Researcher: An aspartate on a helix of 3-hydroxyanthranilate 3,4-dioxygenase faces both a tyrosine and an arginine of this nanobody, so that is my landmark for the site.

The target sequence is: MLPAPLNLQAWIEEHRHLLKPPVGNKCIYDGDFIVMVVGGPNARTDFHWDEGPEWFYQLEGEMVLRVQEHPHGGPGAVRDIPIRAGEIFLLPPRVPHSPQRLPGSVGLVVERRRQAHEDDGLLWYCERCNHKLYEEFFHLRDIEQDFPPVFDRFYGSEERRTCKHCGHLNPRPARYDPQPDSLADIT

The starting nanobody is: EVQLVESGGGLVQPGGSLRLSCAASGFSLSSIPYIGWVRRAPGKGEELVARIFPKAGITSYADSVKGRFTISADISKNTAYLQMNSLRVEDTAVYYCAKMSFSYWSGEITIDYWGQGTLVTVSS

Here is the predicted structure of the unmutated complex.
Amino acid sequence: MLPAPLNLQAWIEEHRHLLKPPVGNKCIYDGDFIVMVVGGPNARTDFHWDEGPEWFYQLEGEMVLRVQEHPHGGPGAVRDIPIRAGEIFLLPPRVPHSPQRLPGSVGLVVERRRQAHEDDGLLWYCERCNHKLYEEFFHLRDIEQDFPPVFDRFYGSEERRTCKHCGHLNPRPARYDPQPDSLADIT
Amino acid sequence: EVQLVESGGGLVQPGGSLRLSCAASGFSLSSIPYIGWVRRAPGKGEELVARIFPKAGITSYADSVKGRFTISADISKNTAYLQMNSLRVEDTAVYYCAKMSFSYWSGEITIDYWGQGTLVTVSS
């Protein structure tokens, strides 16, 4: 039995509370195509790398897709690609990218299902000079299990956060700070 | 039903040691990104003391406790531990075990559940 068509606008209105921190997205189809509705804002500075293309369609508000056109980074490697409401963009495979989503924004992201031999990557670049700080590549099986150790290995190391090109110690998110006020939402 | 039950608190002299335990039920430690310890001293806010990614054994500590405290997890017993050595008067607090979620989209940590807390008092 085929499912009924989804009214996307009605769905967005019902689920707006999930389209902002701490959740930020919702997968509405998870098969050979993975279709996600994604909101903002986000506070991440990492770059993501995957072996499939990613298709973006901005439904409400604006996002900027930050990409590294040279994998090593450095001056001139970063390009900011604004994607406004009503616009689509197809990101080629294997391009490090970091979505910068504005508050109240809503977009679609479509990916294909990963094949067994394919890897994902997480990369960080110096906020001062954009030289690469750290990268890890891994077979993504479960975001909840596979991403956090990578974030911990990067943010827990002053050595890795220190740019070997310019010497700058790049900051870590508040959740890694010994006195994180952002944990106040305890119920 | 998710539950976190802390034990091992008490009164100890400066320089002493305590070991806190957090028995988890309603979920497996192997299925979550983080379990950890948050402390609340009298008149102060919350401080994340330590956390562990149980499946990989990766740990993180507040600067105030590095070298003195060790977090660990025993997945077979579904229990996390905090070994506290070289205790100081400023370590006096209620220690809460916390189950945490990670959102890679926002980079935020959210505490899903707290235990009831166990009091640690460090005094002469």

How does the binder sit?

Modeller: Numbering each chain sequentially, without an antibody scheme, your landmark is target Asp152. It hydrogen-bonds to binder Tyr34 and forms a salt bridge with binder Arg51. CDR1 and CDR2 lie along that helical stretch, while CDR3 reaches toward the target's loops around Pro22 and Arg44. Every structure here, and every verdict on binding, is computed rather than measured.

Researcher: Consider Phe53His. Does it raise, lower or preserve binding?

Modeller: It raises predicted binding greatly. In CDR2, phenylalanine rests against the target's Gln145 and Pro149. Histidine keeps the proline contact and hydrogen-bonds to the Gln145 backbone, while binder Ala56 also meets that proline. A compact polar ring probably suits a spot with an available backbone partner. This mutant becomes the parent sequence.

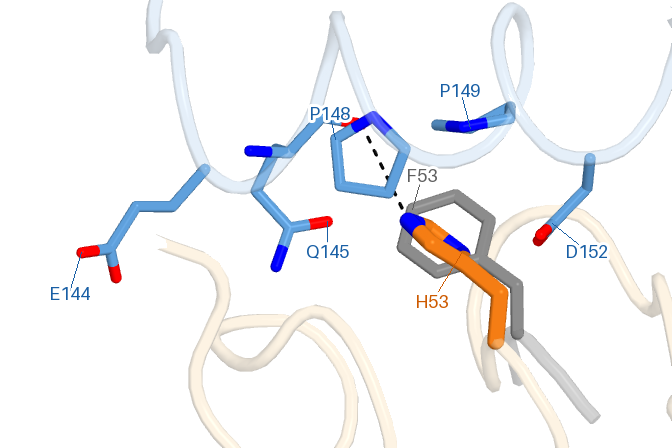
Phe53His, with the old side chain gray, the new one orange, and target residues including Gln145 and Pro149 blue. Only one of the repeated predictions is pictured each time, with dashes for its possible hydrogen bonds; the text counts only contacts that most of the models share.

Researcher: Assume Trp105Phe is introduced. Is binding predicted to drop?

Modeller: No, it's predicted to stay level. This CDR3 residue loses its packing against the target's Asn25 and Met36 but keeps a backbone hydrogen bond to Asn42. The larger ring apparently adds little in this arrangement. The parent sequence keeps tryptophan.

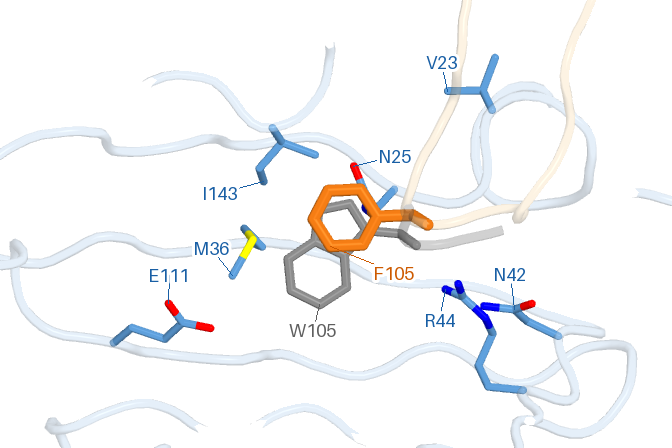
Trp105Phe beside target Asn25, Met36 and Asn42.

Researcher: Tell me whether His53Tyr + Glu108Asp affects binding.

Modeller: It seems to: predicted binding weakens sharply. In the parent sequence, His53 bonds to target Gln145, and Glu108 in CDR3 leans on target Pro22. The mutant cannot be placed reliably, so its contacts are unknown. Tyrosine is bulkier and aspartate shorter, but neither can be blamed individually.

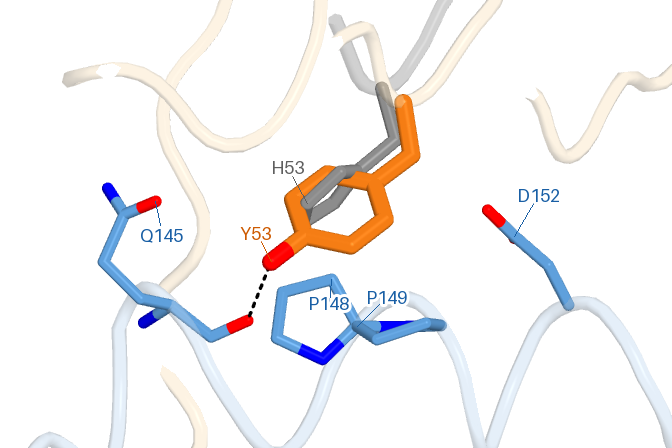
His53Tyr with target Gln145, Pro148, Pro149 and Asp152.

Researcher: With Tyr34Asn, is binding tightened or loosened?

Modeller: Loosened, by the look of the prediction. The CDR1 tyrosine lies against the target's Pro148 and Asp152 and hydrogen-bonds to the aspartate. Asparagine makes no lasting contact, presumably because it is too short to bridge the gap. Binder Tyr104 also loses its bond to target Asp46. Tyr34 stays.

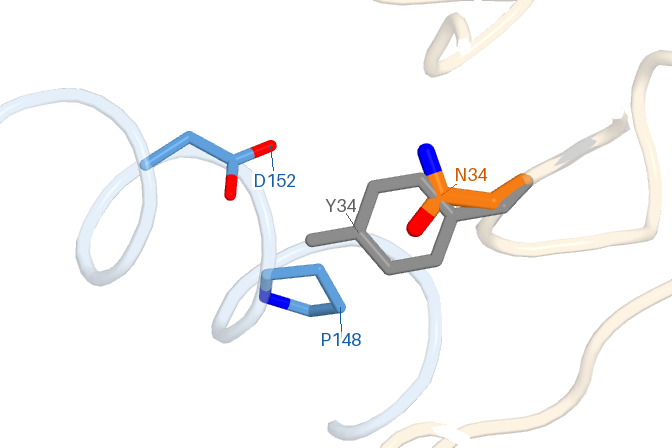
Tyr34Asn opposite target Pro148 and Asp152.

Researcher: Does Pro33His cost us anything?

Modeller: Yes, predicted binding falls. Like proline, histidine at this CDR1 position touches target Pro148, and it adds hydrogen bonds to target Glu144. However, binder Tyr104 loses contacts with the target's Arg44, Asp46 and Phe151. The local gain may be outweighed by that disturbance in CDR3, and proline stays.

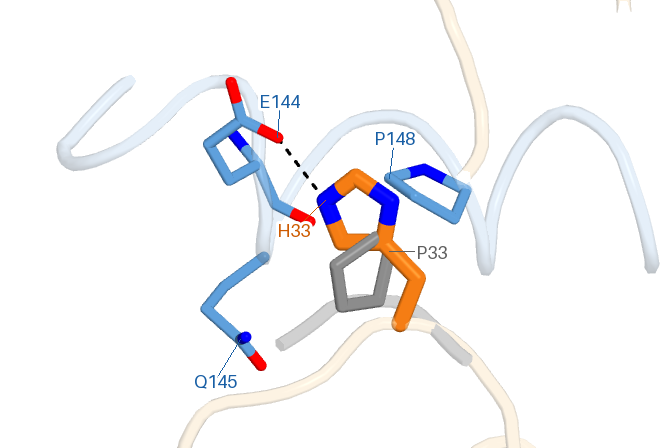
Pro33His near target Glu144, Gln145 and Pro148.

Researcher: Consider Phe102Val + Gly107Asn. Does binding rise, fall or hold?

Modeller: It is predicted to fall steeply. Both sit in CDR3. Phe102 covers the target's Pro148 and Phe151, whereas valine only grazes Glu144. Asn107 engages the target's Pro173 and Arg175 where glycine makes little contact, and the binder shifts its pose. Losing the aromatic packing is a plausible cause, though the pair doesn't isolate it. Neither is kept.

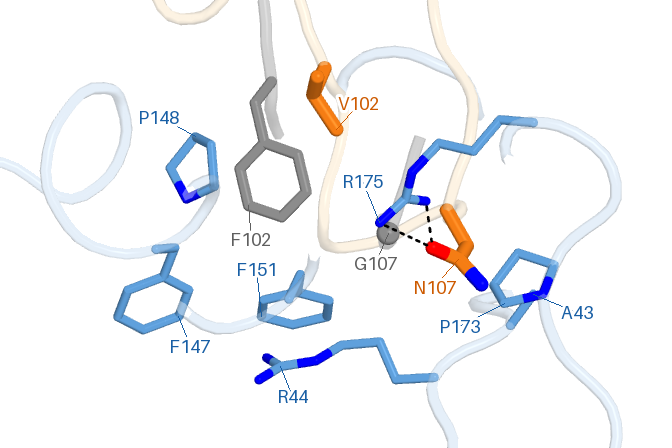
Phe102Val + Gly107Asn among target Pro148, Phe151, Pro173 and Arg175.

Researcher: Assume Ile58Arg + Tyr104Ala is introduced. Is a drop predicted?

Modeller: Yes, a large drop is predicted, with no dependable placement for the mutant. In the parent sequence, Ile58 in CDR2 touches the target's Pro149 and Asp152. Tyr104 in CDR3 nestles among the target's Arg44, Ile143, Phe147 and Phe151 and bonds to Asp46. Alanine would vacate that pocket, and arginine would bring charge to a packing position. Either could hurt.

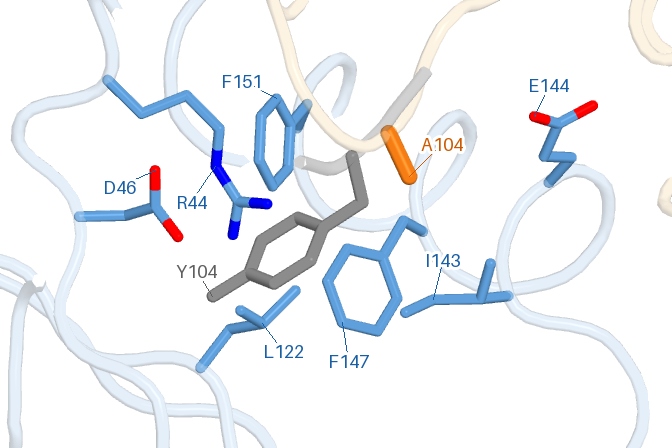
Tyr104Ala with target Arg44, Asp46, Ile143, Phe147 and Phe151.

Researcher: Tell me whether Gly107Ile + Glu108Met affects binding.

Modeller: It seems to: modelled binding improves. Where glycine hardly reaches the target, isoleucine fits against its Arg44, Phe151 and Tyr176. Methionine gives up glutamate's contact with target Pro22 and merely brushes Arg175 and Tyr176. Binder Tyr104 loses some contacts, while framework Leu48 gains one with target Asp177. Filling a partly aromatic hollow may help, as may removing a charge. Both substitutions join His53 in the parent sequence.

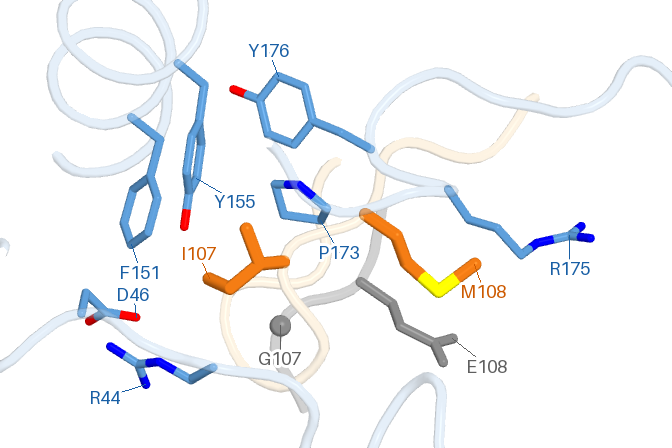
Gly107Ile + Glu108Met beside target Arg44, Phe151, Arg175 and Tyr176.

Researcher: With Met100Tyr, is binding tighter or looser?

Modeller: Looser, as computed. This CDR3 methionine just reaches target Pro178, and tyrosine finds no stable partner. Binder Ile107 loses target Tyr176, and binder Leu48 loses target Asp177, although binder Tyr104 regains contacts. The stiff ring may unsettle the fit against that target loop. Methionine stays.

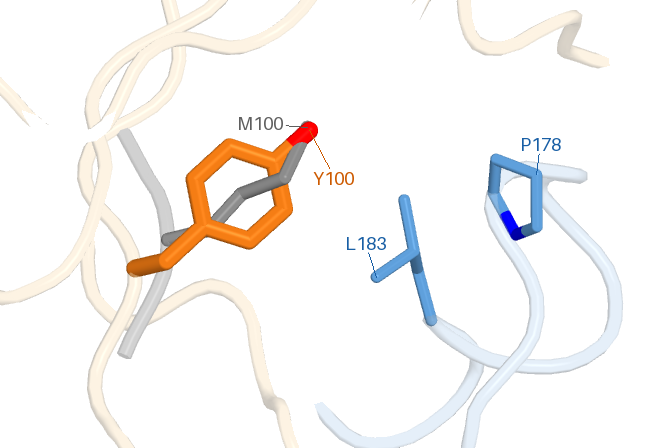
Met100Tyr near target Pro178 and Leu183.

Researcher: Does Ser31Thr cost any binding?

Modeller: No cost; predicted binding holds. Serine in CDR1 skims target Gln145, and threonine bonds to it through its own backbone, which needs no special side chain. The parent sequence keeps serine.

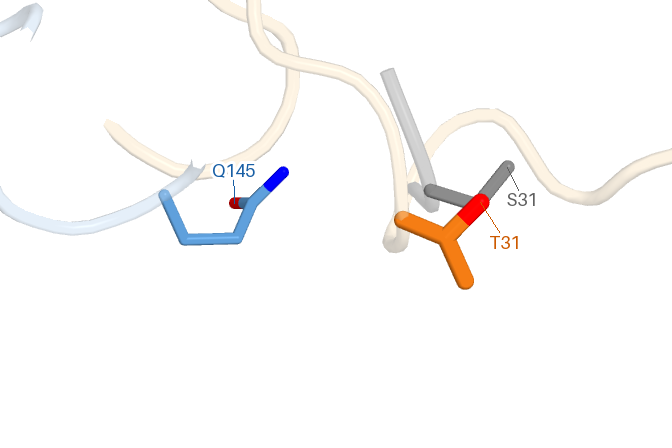
Ser31Thr beside target Gln145.

Researcher: Consider His53Leu. Does it raise, lower or preserve binding?

Modeller: It lowers predicted binding. Leucine lies against the target's Pro148 and Pro149, but its side chain cannot bond to the Gln145 backbone. With phenylalanine also doing worse than histidine, I infer that hydrophobic packing alone serves this position less well. Histidine stays.

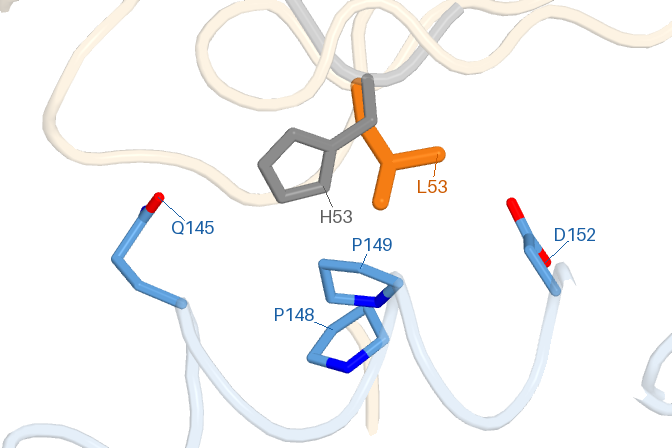
His53Leu with target Gln145, Pro148 and Pro149.

Researcher: Suppose Ile109Pro goes in. Is binding expected to drop?

Modeller: Yes, it's expected to drop. Ile109 in CDR3 pairs backbone to backbone with target Tyr176 and rests on that residue and Pro178. Proline manages only a glancing contact with target Arg175. It has no amide hydrogen to donate and restricts the backbone, which likely spoils the pairing. Isoleucine stays.

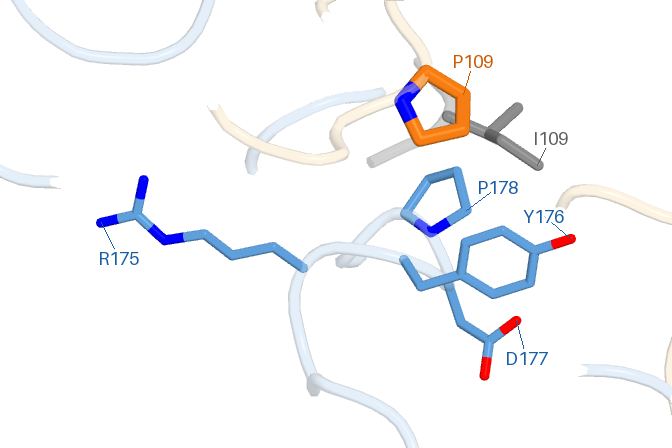
Ile109Pro along target Arg175, Tyr176, Asp177 and Pro178.

Researcher: Tell me whether Ser31Gly affects binding.

Modeller: It doesn't appear to in the prediction. Serine's faint contact with target Gln145 becomes a backbone hydrogen bond, as with threonine, so the side chain looks dispensable. The parent sequence is unchanged.

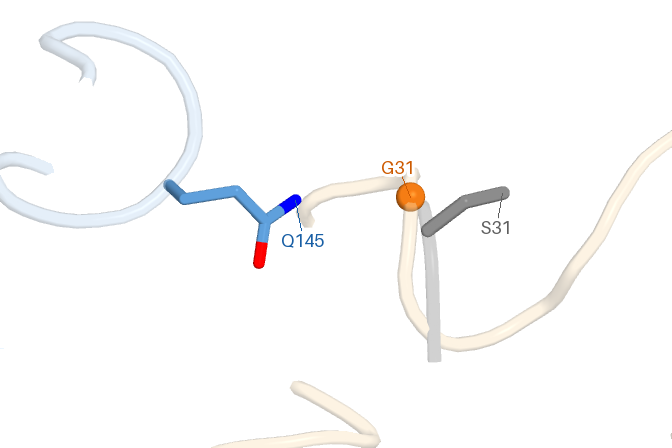
Ser31Gly next to target Gln145.

Researcher: With Pro33Asn, is binding tightened or loosened?

Modeller: Seemingly neither, as modelled. Packing against target Pro148 gives way to a bond with the Glu144 backbone, and binder Ile109 switches its backbone pairing from target Tyr176 to Arg175. Binder His53 loses its bond to target Gln145 without a net penalty, so that bond may not be histidine's whole advantage. Proline stays, though it looks replaceable.

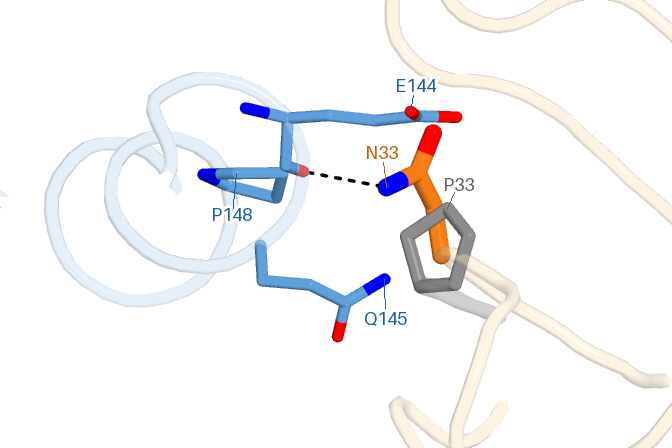
Pro33Asn near target Glu144, Gln145 and Pro148.

Researcher: Does Ile58Phe + Met100Gln cost us anything?

Modeller: Yes, a great deal of predicted binding. Ile58 spans the target's Pro149, Asp152 and Arg153, while phenylalanine retains only Asp152. Glutamine loses methionine's light touch on target Pro178. Binder Arg51 also loses its salt bridge to target Asp152, perhaps crowded by the new ring, but the two substitutions can't be separated. Both are left out.

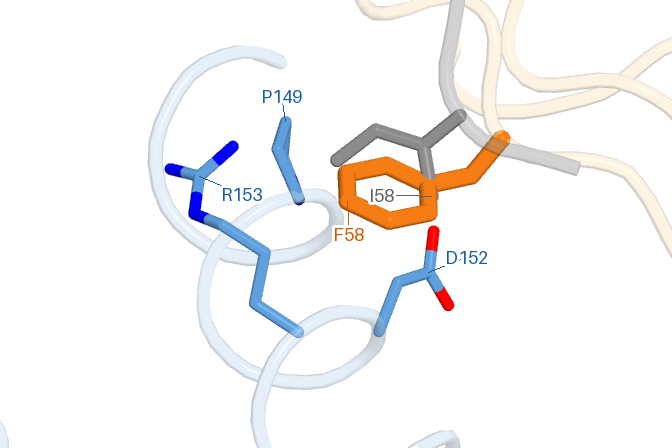
Ile58Phe against target Pro149, Asp152 and Arg153.

Researcher: Consider Tyr34Phe + Phe102Leu. Does binding rise, fall or hold?

Modeller: It falls in the prediction. Without the hydroxyl, Phe34 keeps target Pro148 as a packing partner but loses the hydrogen bonds to its backbone and to Asp152. Leu102 still touches the target's Pro148 and Phe151. That points toward the hydroxyl, consistent with Tyr34Asn, though leucine may also fit less well. Neither is carried forward.

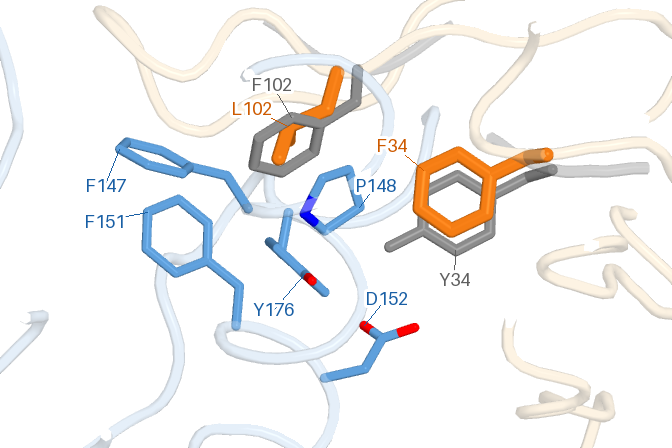
Tyr34Phe + Phe102Leu with target Pro148, Phe151 and Asp152.

Researcher: Assume Ile107Gly + Ile111Leu is introduced. Is binding predicted to drop?

Modeller: No, it's predicted to stay about level. Glycine gives up the packing against the target's Arg44, Phe151 and Tyr176. Leu111, also in CDR3, leaves target Pro178 and scarcely reaches Leu183 and Ile186. New hydrogen bonds from binder Ser103 and Tyr104, to target Val23 and Arg44 respectively, may compensate. This cautions against crediting Ile107 alone for the earlier gain. The parent sequence keeps both isoleucines.

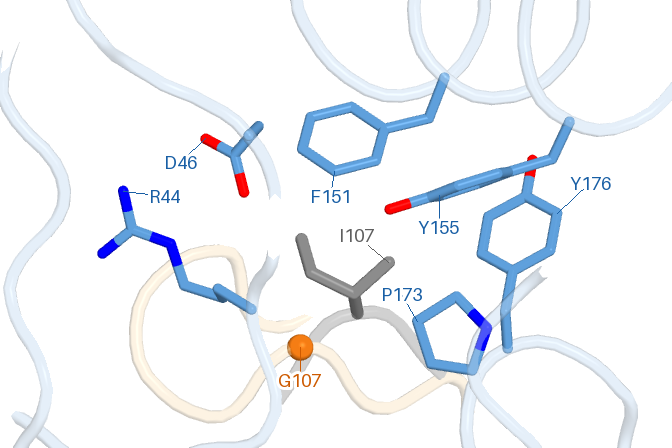
Ile107Gly among target Arg44, Phe151 and Tyr176.

Researcher: Tell me whether Trp105Phe affects binding in the present parent sequence.

Modeller: It seems to: predicted binding improves, and the substitution is kept. Here tryptophan sits by the target's Val23, Gly24, Val38, Gly39, Asn42 and Arg101. Phenylalanine leaves Arg101, adds the target's Pro21, Gly40 and Pro41, and pairs its backbone with Ala43. Binder Tyr104 also bonds to the target's Arg44 and Asp46. The smaller ring probably settles more closely against these glycine-rich loops. The same substitution is neutral without Gly107Ile + Glu108Met, so its value appears to depend on its neighbours.

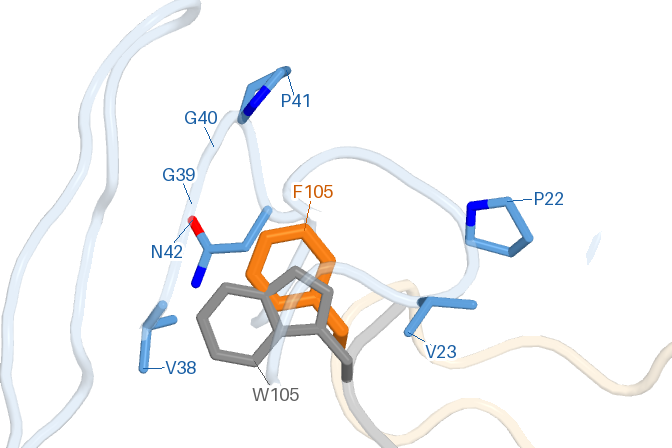
Trp105Phe beside target Val23, Val38, Gly39, Gly40, Pro41 and Asn42.

Researcher: Which variant ranks highest overall?

Modeller: Phe53His + Trp105Phe + Gly107Ile + Glu108Met, which is predicted to bind far better than the start and has a confidently modelled interface.

Its sequence is: EVQLVESGGGLVQPGGSLRLSCAASGFSLSSIPYIGWVRRAPGKGEELVARIHPKAGITSYADSVKGRFTISADISKNTAYLQMNSLRVEDTAVYYCAKMSFSYFSIMITIDYWGQGTLVTVSS

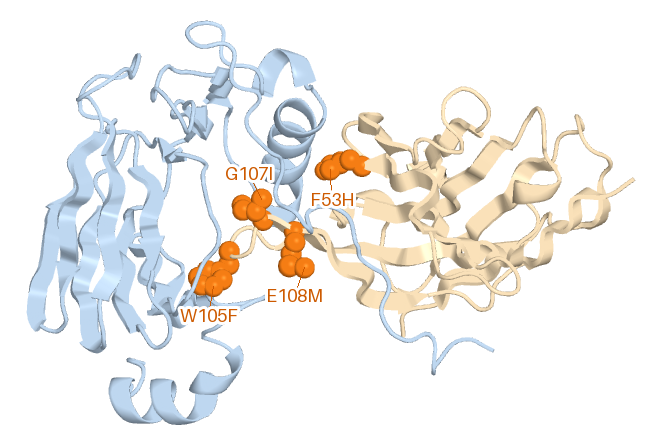
The whole final complex, with the target pale blue, the binder pale orange and side chains that differ from the start as orange spheres.

Researcher: What does this target want from a binder?

Modeller: Along the target's helical stretch from Gln145 to Arg153, the predictions favor packing combined with polar partners. The binder supplies histidine at 53, isoleucine at 58, and Tyr34 and Arg51 to meet target Asp152.

In CDR3, they favor Phe102 over the target's Pro148 and Phe151, Tyr104 in the pocket by target Arg44 and Asp46, and a residue at 109 whose backbone can pair with the loop around target Tyr176. Hydrophobic residues at 107 and 108 help as a pair, and alongside them phenylalanine outranks tryptophan at 105. The evidence for 58, 102 and 104 comes only from double substitutions.

Binder position 31 tolerates small side chains, and 33 accepts asparagine, though histidine there fares worse. The predictions disfavor purely hydrophobic residues at 53, a short side chain at 34, tyrosine at 100 and proline at 109. They also suggest judging each new contact by what it displaces elsewhere.